Interviewer: How does a nanobody grip a surface that mixes aromatic and aliphatic side chains with charged glutamates? That is the problem at this site on a GIY-YIG domain-containing protein.

The target sequence is: MRYSYVYILTNEINTVLYIGVTDNLIKRIYQHKMKVVSGFTSKYNVNKLVYYEIYEDIIEAIKREKQLKNWHREWKINLIKRNNPDFNDLHDSLL

The starting nanobody is: DVQLQASGGGSVQAGGSLRLSCVASQNFFSGPLFGWYRQVPGSQRERVALIGLVTIKYAGSVEGRFTISRDNAKNSIYLQMNNLKPEDSAVYYCRAALLRDYWGQGTQVTVSS

The two are predicted to dock like this:
């Protein structure tokens, strides 16, 4: 089964949030952490995975990504805190 | 390794109710996609209900009668089945999808007319 993932990255001190979508979460997070993806996240060290959602339909995942990008920061913080109040890096739990 | 333990099946008369439970062996941060599926011999396994962190979906044949829910503190998902019909008789499986699929062992539901 092929899934799509909507994910949120943050920096070490949890001050910057980045929203993305991918069909391969482990590979994409690895790419962010190794800075092989140039751009915003590599420039500001935004590579801690603090949240993700799974979708069977890529169209639904893209809609969710766009929705989250338009949310107020506080709403995204509350979403993360529901299941990850300490902002743990979830990458280790995927391995 | 994640293990899923399904329970709550049994025999009931038509119109009755059952509640299925599925317990995961470890805590999932931010959420697998959980589901209940059912299968009768000779047929394909059918998705009955699906729950993610924000997504809830039902098969048309059970909408309005079944309710899926989750309790993250107990690492559990539930399927409340009301107004059961003989055609709901099947082996029910719980599923957790993260980076791969995890399936519980089935629990038999039998609805007599």
């Amino acid at each position: 089964m092929r899934y799509s993932y909507v994910y949120i990255l943050t920096n070490e001190i949890n001050t910057v949030l980045y929203i993305g979508v991918t069909d391969n979460l482990i590979k994409r997070i690895y790419q962010h952490k190794m800075k092989v993806v140039s751009g915003f996240t590599s420039k500001y060290n935004v590579n801690k995975l603090v949240y993700y959602e799974i979708y069977e339909d890529i169209i639904e995942a893209i809609k969710r990504e766009k929705q989250l990008k338009n949310w107020h920061r506080e709403w995204k913080i509350n979403l993360i805190k529901r299941n990850n109040p300490d902002f743990n890096d979830l990458h280790d739990s995927l391995l | 390794d994640v293990q899923l333990q399904a329970s709550g099946g049994g025999s009931v008369q038509a119109g009755g109710s059952l509640r299925l439970s599925c317990v995961a062996s470890q805590n999932f941060f931010s959420g697998p996609l959980f589901g209940w599926y059912r299968q009768v011999p000779g047929s394909q396994r059918e998705r009955v209900a699906l729950i993610g962190l924000v997504t809830i979906k039902y098969a048309g044949s059970v909408e309005g009668r079944f309710t899926i829910s989750r309790d993250n503190a107990k690492n559990s998902i539930y399927l409340q089945m009301n107004n059961l019909k003989p055609e709901d008789s099947a082996v029910y499986y719980c599923r957790a999808a993260l980076l791969r699929d995890y399936w519980g062992q089935g629990t038999q539901v039998t609805v007599s007319s």

Designer: It has to cover greasy patches while giving polar groups partners. The structures here are predictions, and every binding outcome is computed from them rather than measured. Nanobody numbering runs sequentially along the chain, and each step is compared with the parent, the best design so far.

Interviewer: What does L98M, in CDR3, do?

Designer: Predicted affinity is about the same. Methionine loses leucine's packing on target Tyr52 but keeps the backbone hydrogen bond to target Tyr5, which may matter more. Leucine stays.

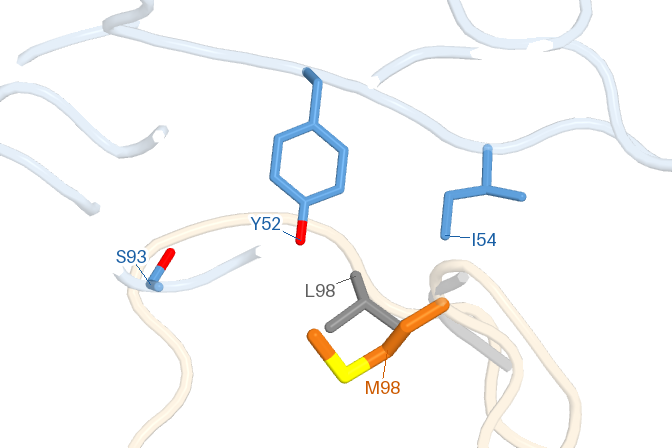
L98M beside target Tyr52, Ile54 and Ser93, with the old side chain gray, the new one orange and target residues blue. Dashes in these pictures mark polar contacts in a single prediction; only those that persist from model to model count as bonds in the text.

Interviewer: And F29W, in CDR1?

Designer: It leaves predicted affinity essentially level. Phenylalanine rests on target Leu90, whereas the larger tryptophan lies against target Asn83, apparently an even trade. The parent keeps phenylalanine.

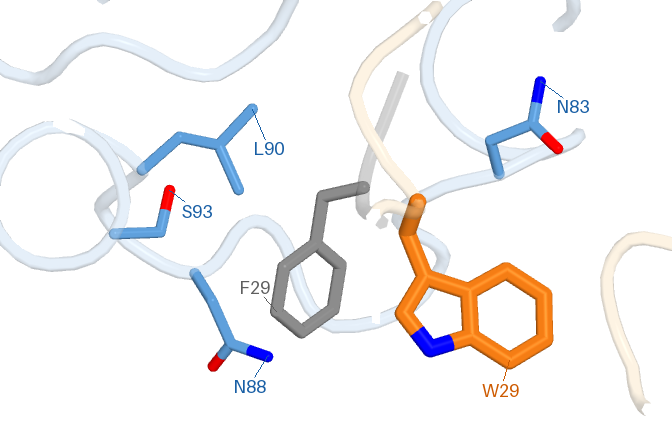
F29W with target Asn83, Asn88 and Leu90.

Interviewer: What about K57H in CDR2 together with A97W in CDR3?

Designer: Predicted affinity is lower, so both are dropped. In the parent, Lys57 forms a salt bridge with target Glu60, and Ala97 sits against target Tyr3. Histidine is shorter and mostly neutral, and tryptophan needs much more room. Either could be responsible, and the variant has no reliable pose to settle it.

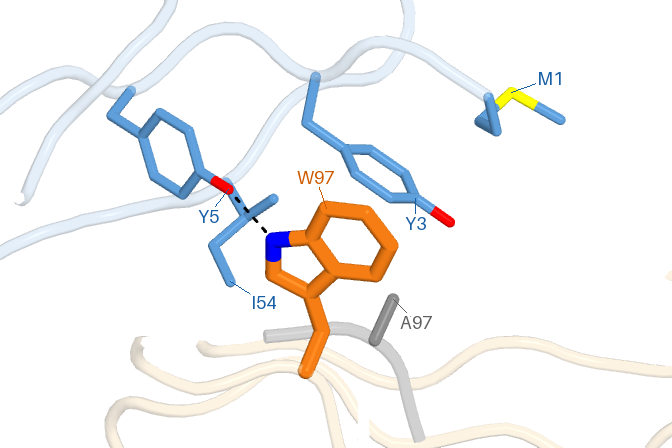
A97W with target Tyr3, Tyr5 and Ile54.

Interviewer: How does L99N, in CDR3, fare?

Designer: There is no real change in predicted affinity. Leucine contacts target Tyr5, Ile26 and Leu94, while the polar asparagine retains only Ile26. That patch seems to tolerate thinner coverage, though leucine remains in the parent.

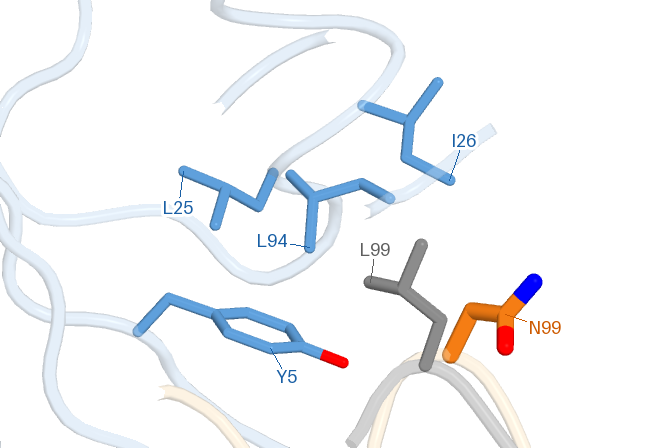
L99N with target Tyr5, Ile26 and Leu94.

Interviewer: Suppose F28Y, in CDR1, is combined with L98I.

Designer: Predicted affinity comes out similar, and neither is kept. The parent's Phe28 has no stable target contact, while its Leu98 meets target Tyr5 and Tyr52. The variant's pose is too uncertain to show what either replacement does.

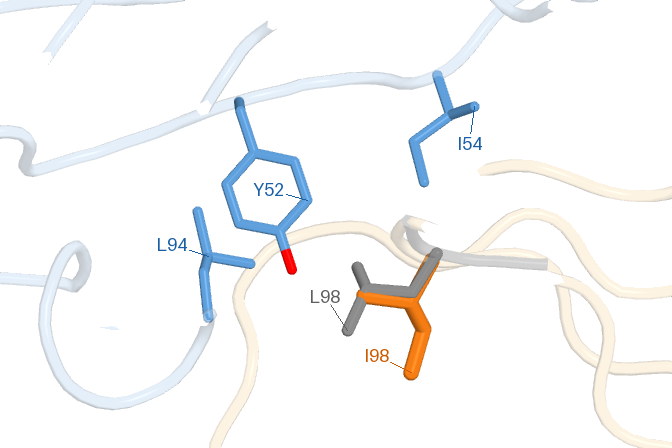
L98I with target Tyr52, Ile54 and Leu94.

Interviewer: And F28Y paired with L53A, in CDR2?

Designer: That gives higher predicted affinity and becomes the parent. Tyr28, like phenylalanine, makes no lasting contact. Leucine at 53 lay on target Tyr51, whereas alanine lies on target Glu53. The binder's Ser30 leaves target Tyr52, and its Gly31 gains a backbone-to-backbone hydrogen bond with target Ile54. A smaller side chain may let the backbones approach, but the two mutations share the credit.

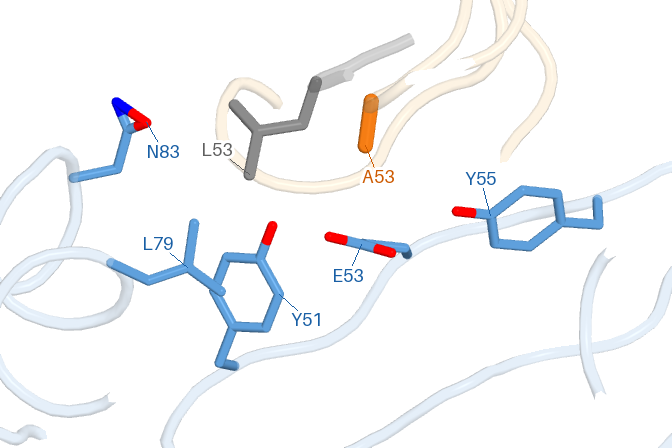
L53A with target Tyr51, Glu53 and Tyr55.

Interviewer: What happens with L33I, in CDR1?

Designer: Predicted affinity drops, so leucine stays. Both isomers touch target Ile54, but isoleucine exchanges target Tyr3 for Tyr55. Branching nearer the backbone may keep it from reaching the Tyr3 ring.

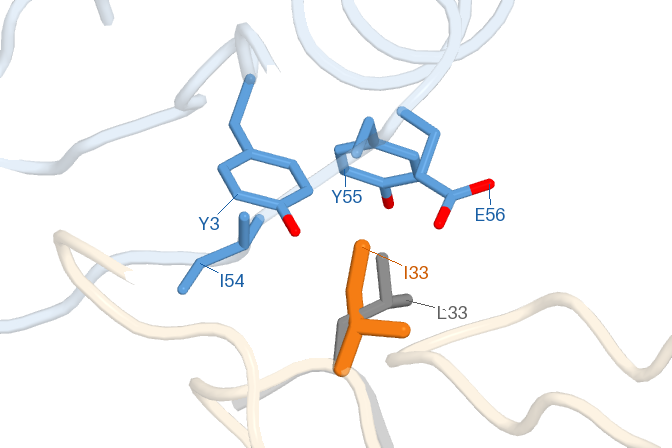
L33I with target Tyr3, Ile54 and Tyr55.

Interviewer: Back in CDR3, what about L99F?

Designer: Predicted affinity barely moves, and the parent stands. The ring keeps leucine's contacts with target Tyr5, Ile26 and Leu94 and adds Leu25. Taken with the asparagine result, this suggests a permissive position where extra hydrophobic contact earns little.

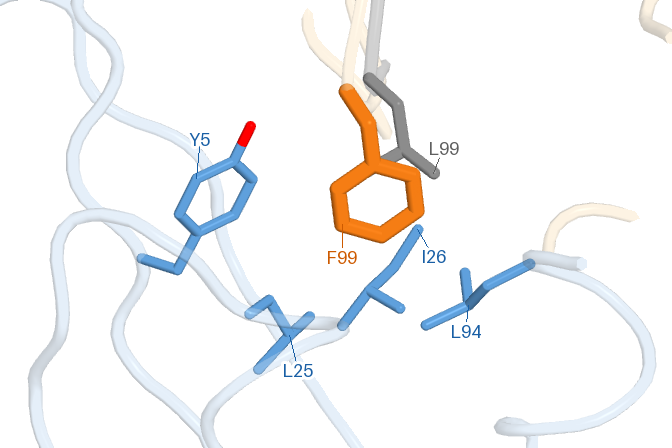
L99F with target Tyr5, Leu25, Ile26 and Leu94.

Interviewer: What does G31I do to CDR1?

Designer: Predicted affinity holds roughly steady. Glycine's backbone bond to target Ile54 disappears, and isoleucine only grazes target Tyr52, Ile54, Arg82 and Asn83. Meanwhile the binder's Tyr28 makes a backbone hydrogen bond to target Asn83, and its Ser30 lies against target Tyr52 and bonds to that residue's backbone. Those gains may offset the loss. Glycine is retained.

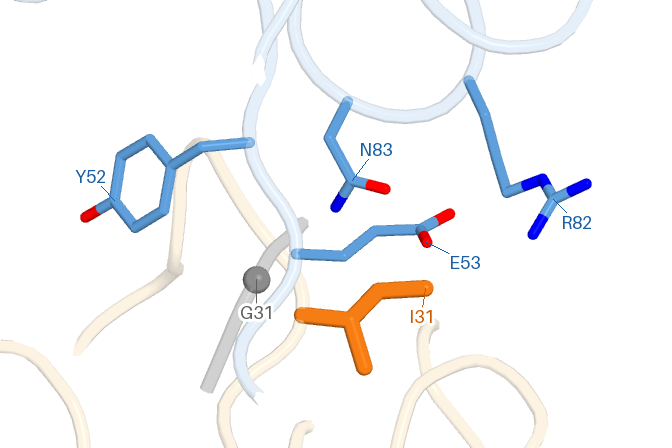
G31I with target Tyr52, Arg82 and Asn83.

Interviewer: And L98I by itself, on the current parent?

Designer: Predicted affinity is higher, and the mutation carries forward. Both residues make the backbone bond to target Tyr5, but the binder's framework Asn72 now gains a hydrogen bond to target Asn83. Isoleucine restricts backbone motion more, so it may subtly change how the nanobody sits.

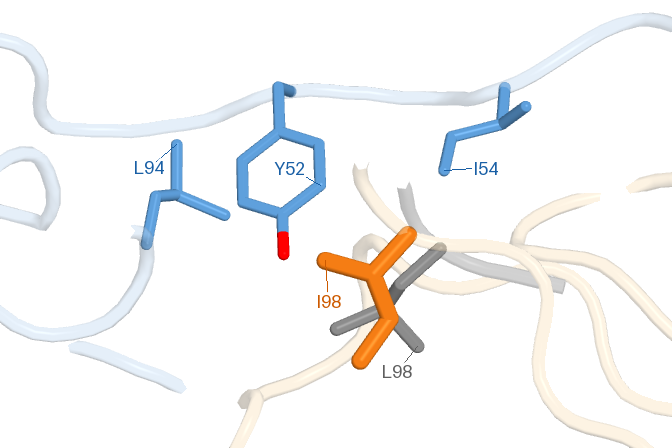
L98I with target Tyr52, Ile54 and Leu94.

Interviewer: How about S30G, in CDR1?

Designer: Predicted affinity rises, making this the new parent. Serine was pressed against target Asn83, and glycine merely brushes it. Less contact doesn't itself explain a gain, but glycine may relieve crowding or allow a more comfortable loop shape.

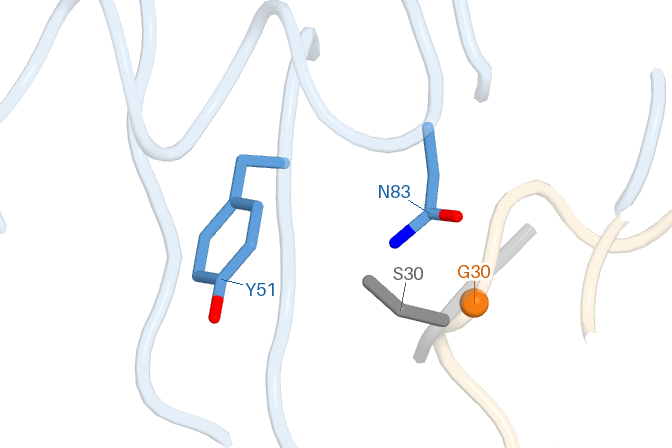
S30G with target Tyr51 and Asn83.

Interviewer: Next door, what does F29I do?

Designer: Predicted affinity is far lower, and phenylalanine stays. Isoleucine keeps the ring's contacts with target Asn84 and Leu90 and adds Asn83, while the binder's Gly31 gains a backbone bond to target Tyr52. Those contacts don't account for the fall. Since tryptophan was tolerated on an earlier parent, a broad aromatic face may be what counts.

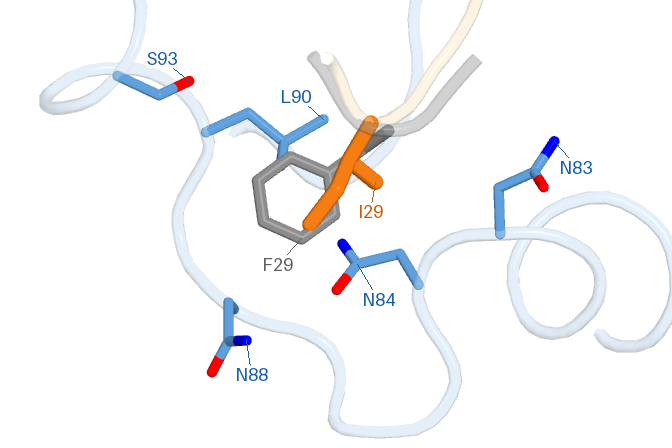
F29I with target Asn83, Asn84 and Leu90.

Interviewer: What about the reversal, I98L?

Designer: It lowers predicted affinity, so isoleucine remains. Leucine preserves the backbone bond to target Tyr5 and even adds packing on target Tyr52 and Leu94. The comparison again favors isoleucine, perhaps through loop shape rather than side-chain contact.

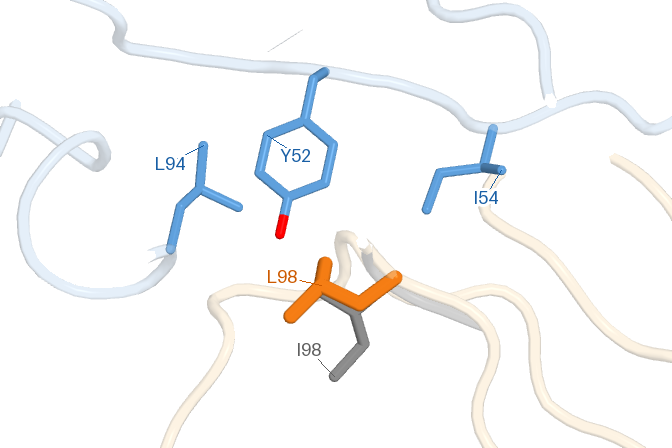
I98L with target Tyr52, Ile54 and Leu94.

Interviewer: And L50Y, in CDR2?

Designer: Predicted affinity is lower, and tyrosine is discarded. Both side chains only skim target Glu56, but the binder's Leu33 loses its packing on that glutamate. The bulkier ring may disturb a neighbor while adding nothing itself.

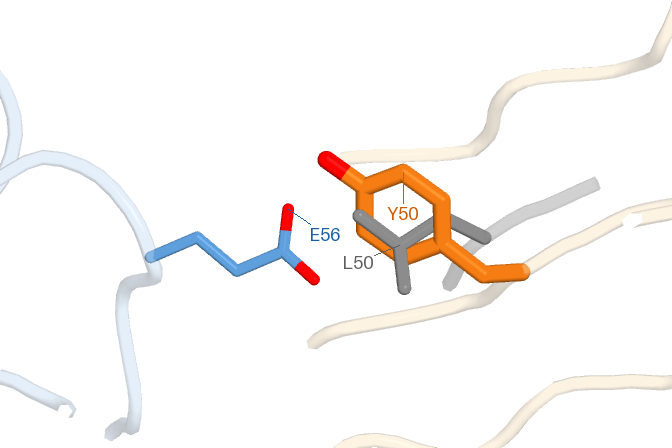
L50Y with target Glu56.

Interviewer: What follows from R95L, in CDR3?

Designer: Predicted affinity is practically unchanged. Arginine hydrogen-bonds to target Tyr3 and forms a salt bridge with target Glu56, whereas leucine makes no consistent contact. The binder's Leu33 also leaves Glu56, but its Leu50 packs there and its Lys57 supplies a new salt bridge, which plausibly compensates. Arginine is kept.

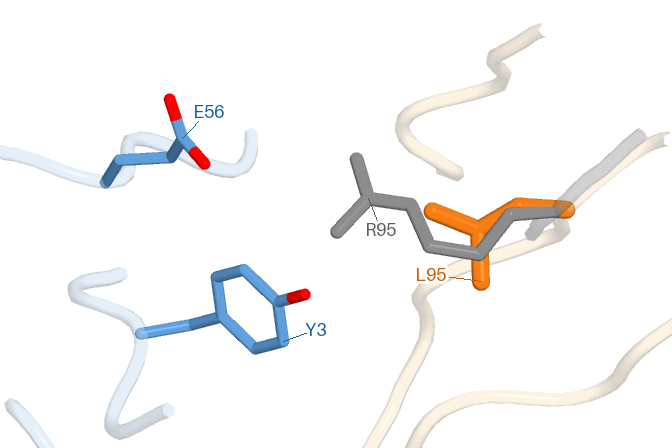
R95L with target Tyr3 and Glu56.

Interviewer: And G31A, in CDR1?

Designer: Predicted affinity falls sharply, so glycine stays. It lightly touches target Tyr52, Glu53 and Ile54. Alanine gains a backbone bond to Tyr52 and packs on Glu53, but the binder's Asn72 loses its packing on target Asn83. Size alone is a poor explanation, because isoleucine was tolerated when the binder still had Ser30 and Leu98. The cost may depend on the surrounding loop.

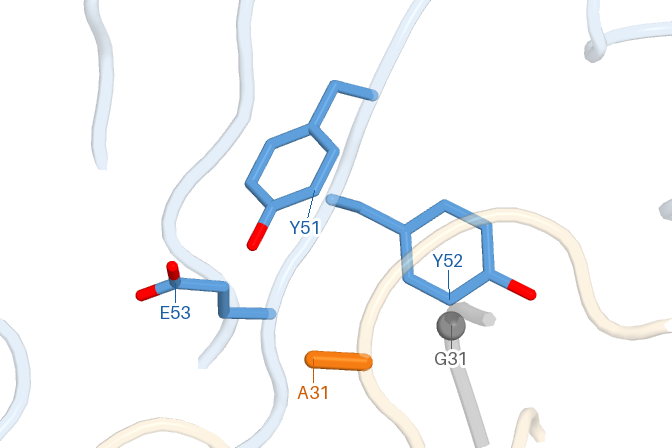
G31A with target Tyr51, Tyr52 and Glu53.

Interviewer: Which design is best overall?

Designer: The one carrying F28Y, S30G, L53A and L98I. Its predicted affinity is far higher than the starting nanobody's, with moderate confidence in the modelled interface.

Its sequence is: DVQLQASGGGSVQAGGSLRLSCVASQNYFGGPLFGWYRQVPGSQRERVALIGAVTIKYAGSVEGRFTISRDNAKNSIYLQMNNLKPEDSAVYYCRAAILRDYWGQGTQVTVSS

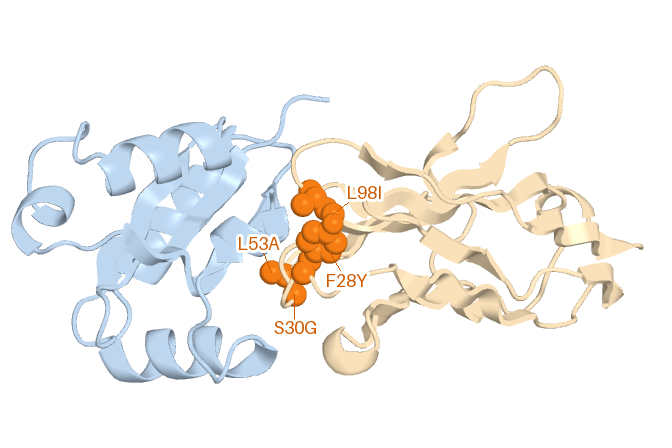
The final complex, with the target pale blue, the binder pale orange and side chains that differ from the start as orange spheres.

Interviewer: So what does this target want from a binder?

Designer: The predictions favor an aromatic residue at binder position 29 against target Asn84 and Leu90, leucine at 33 against target Tyr3, Ile54 and Glu56, and isoleucine at 98 with its backbone bonded to target Tyr5. They favor glycines at 30 and 31 together, and alanine at 53, though that was only tested alongside Tyr28.

Positive charges meet the target's glutamates: the binder's Arg47 and Arg95 pair with Glu56, and its Lys57 with Glu60, although Arg95 appears replaceable. The binder's Ala97 and Asp101 contact target Tyr3, its Asn72 bonds to target Asn83, and position 99 accepts varied side chains.

On the binder, the predictions argue against isoleucine at 29 or 33, alanine at 31 beside Gly30, tyrosine at 50, and His57 combined with Trp97. Above all, they favor a well-fitting loop over simply adding contacts.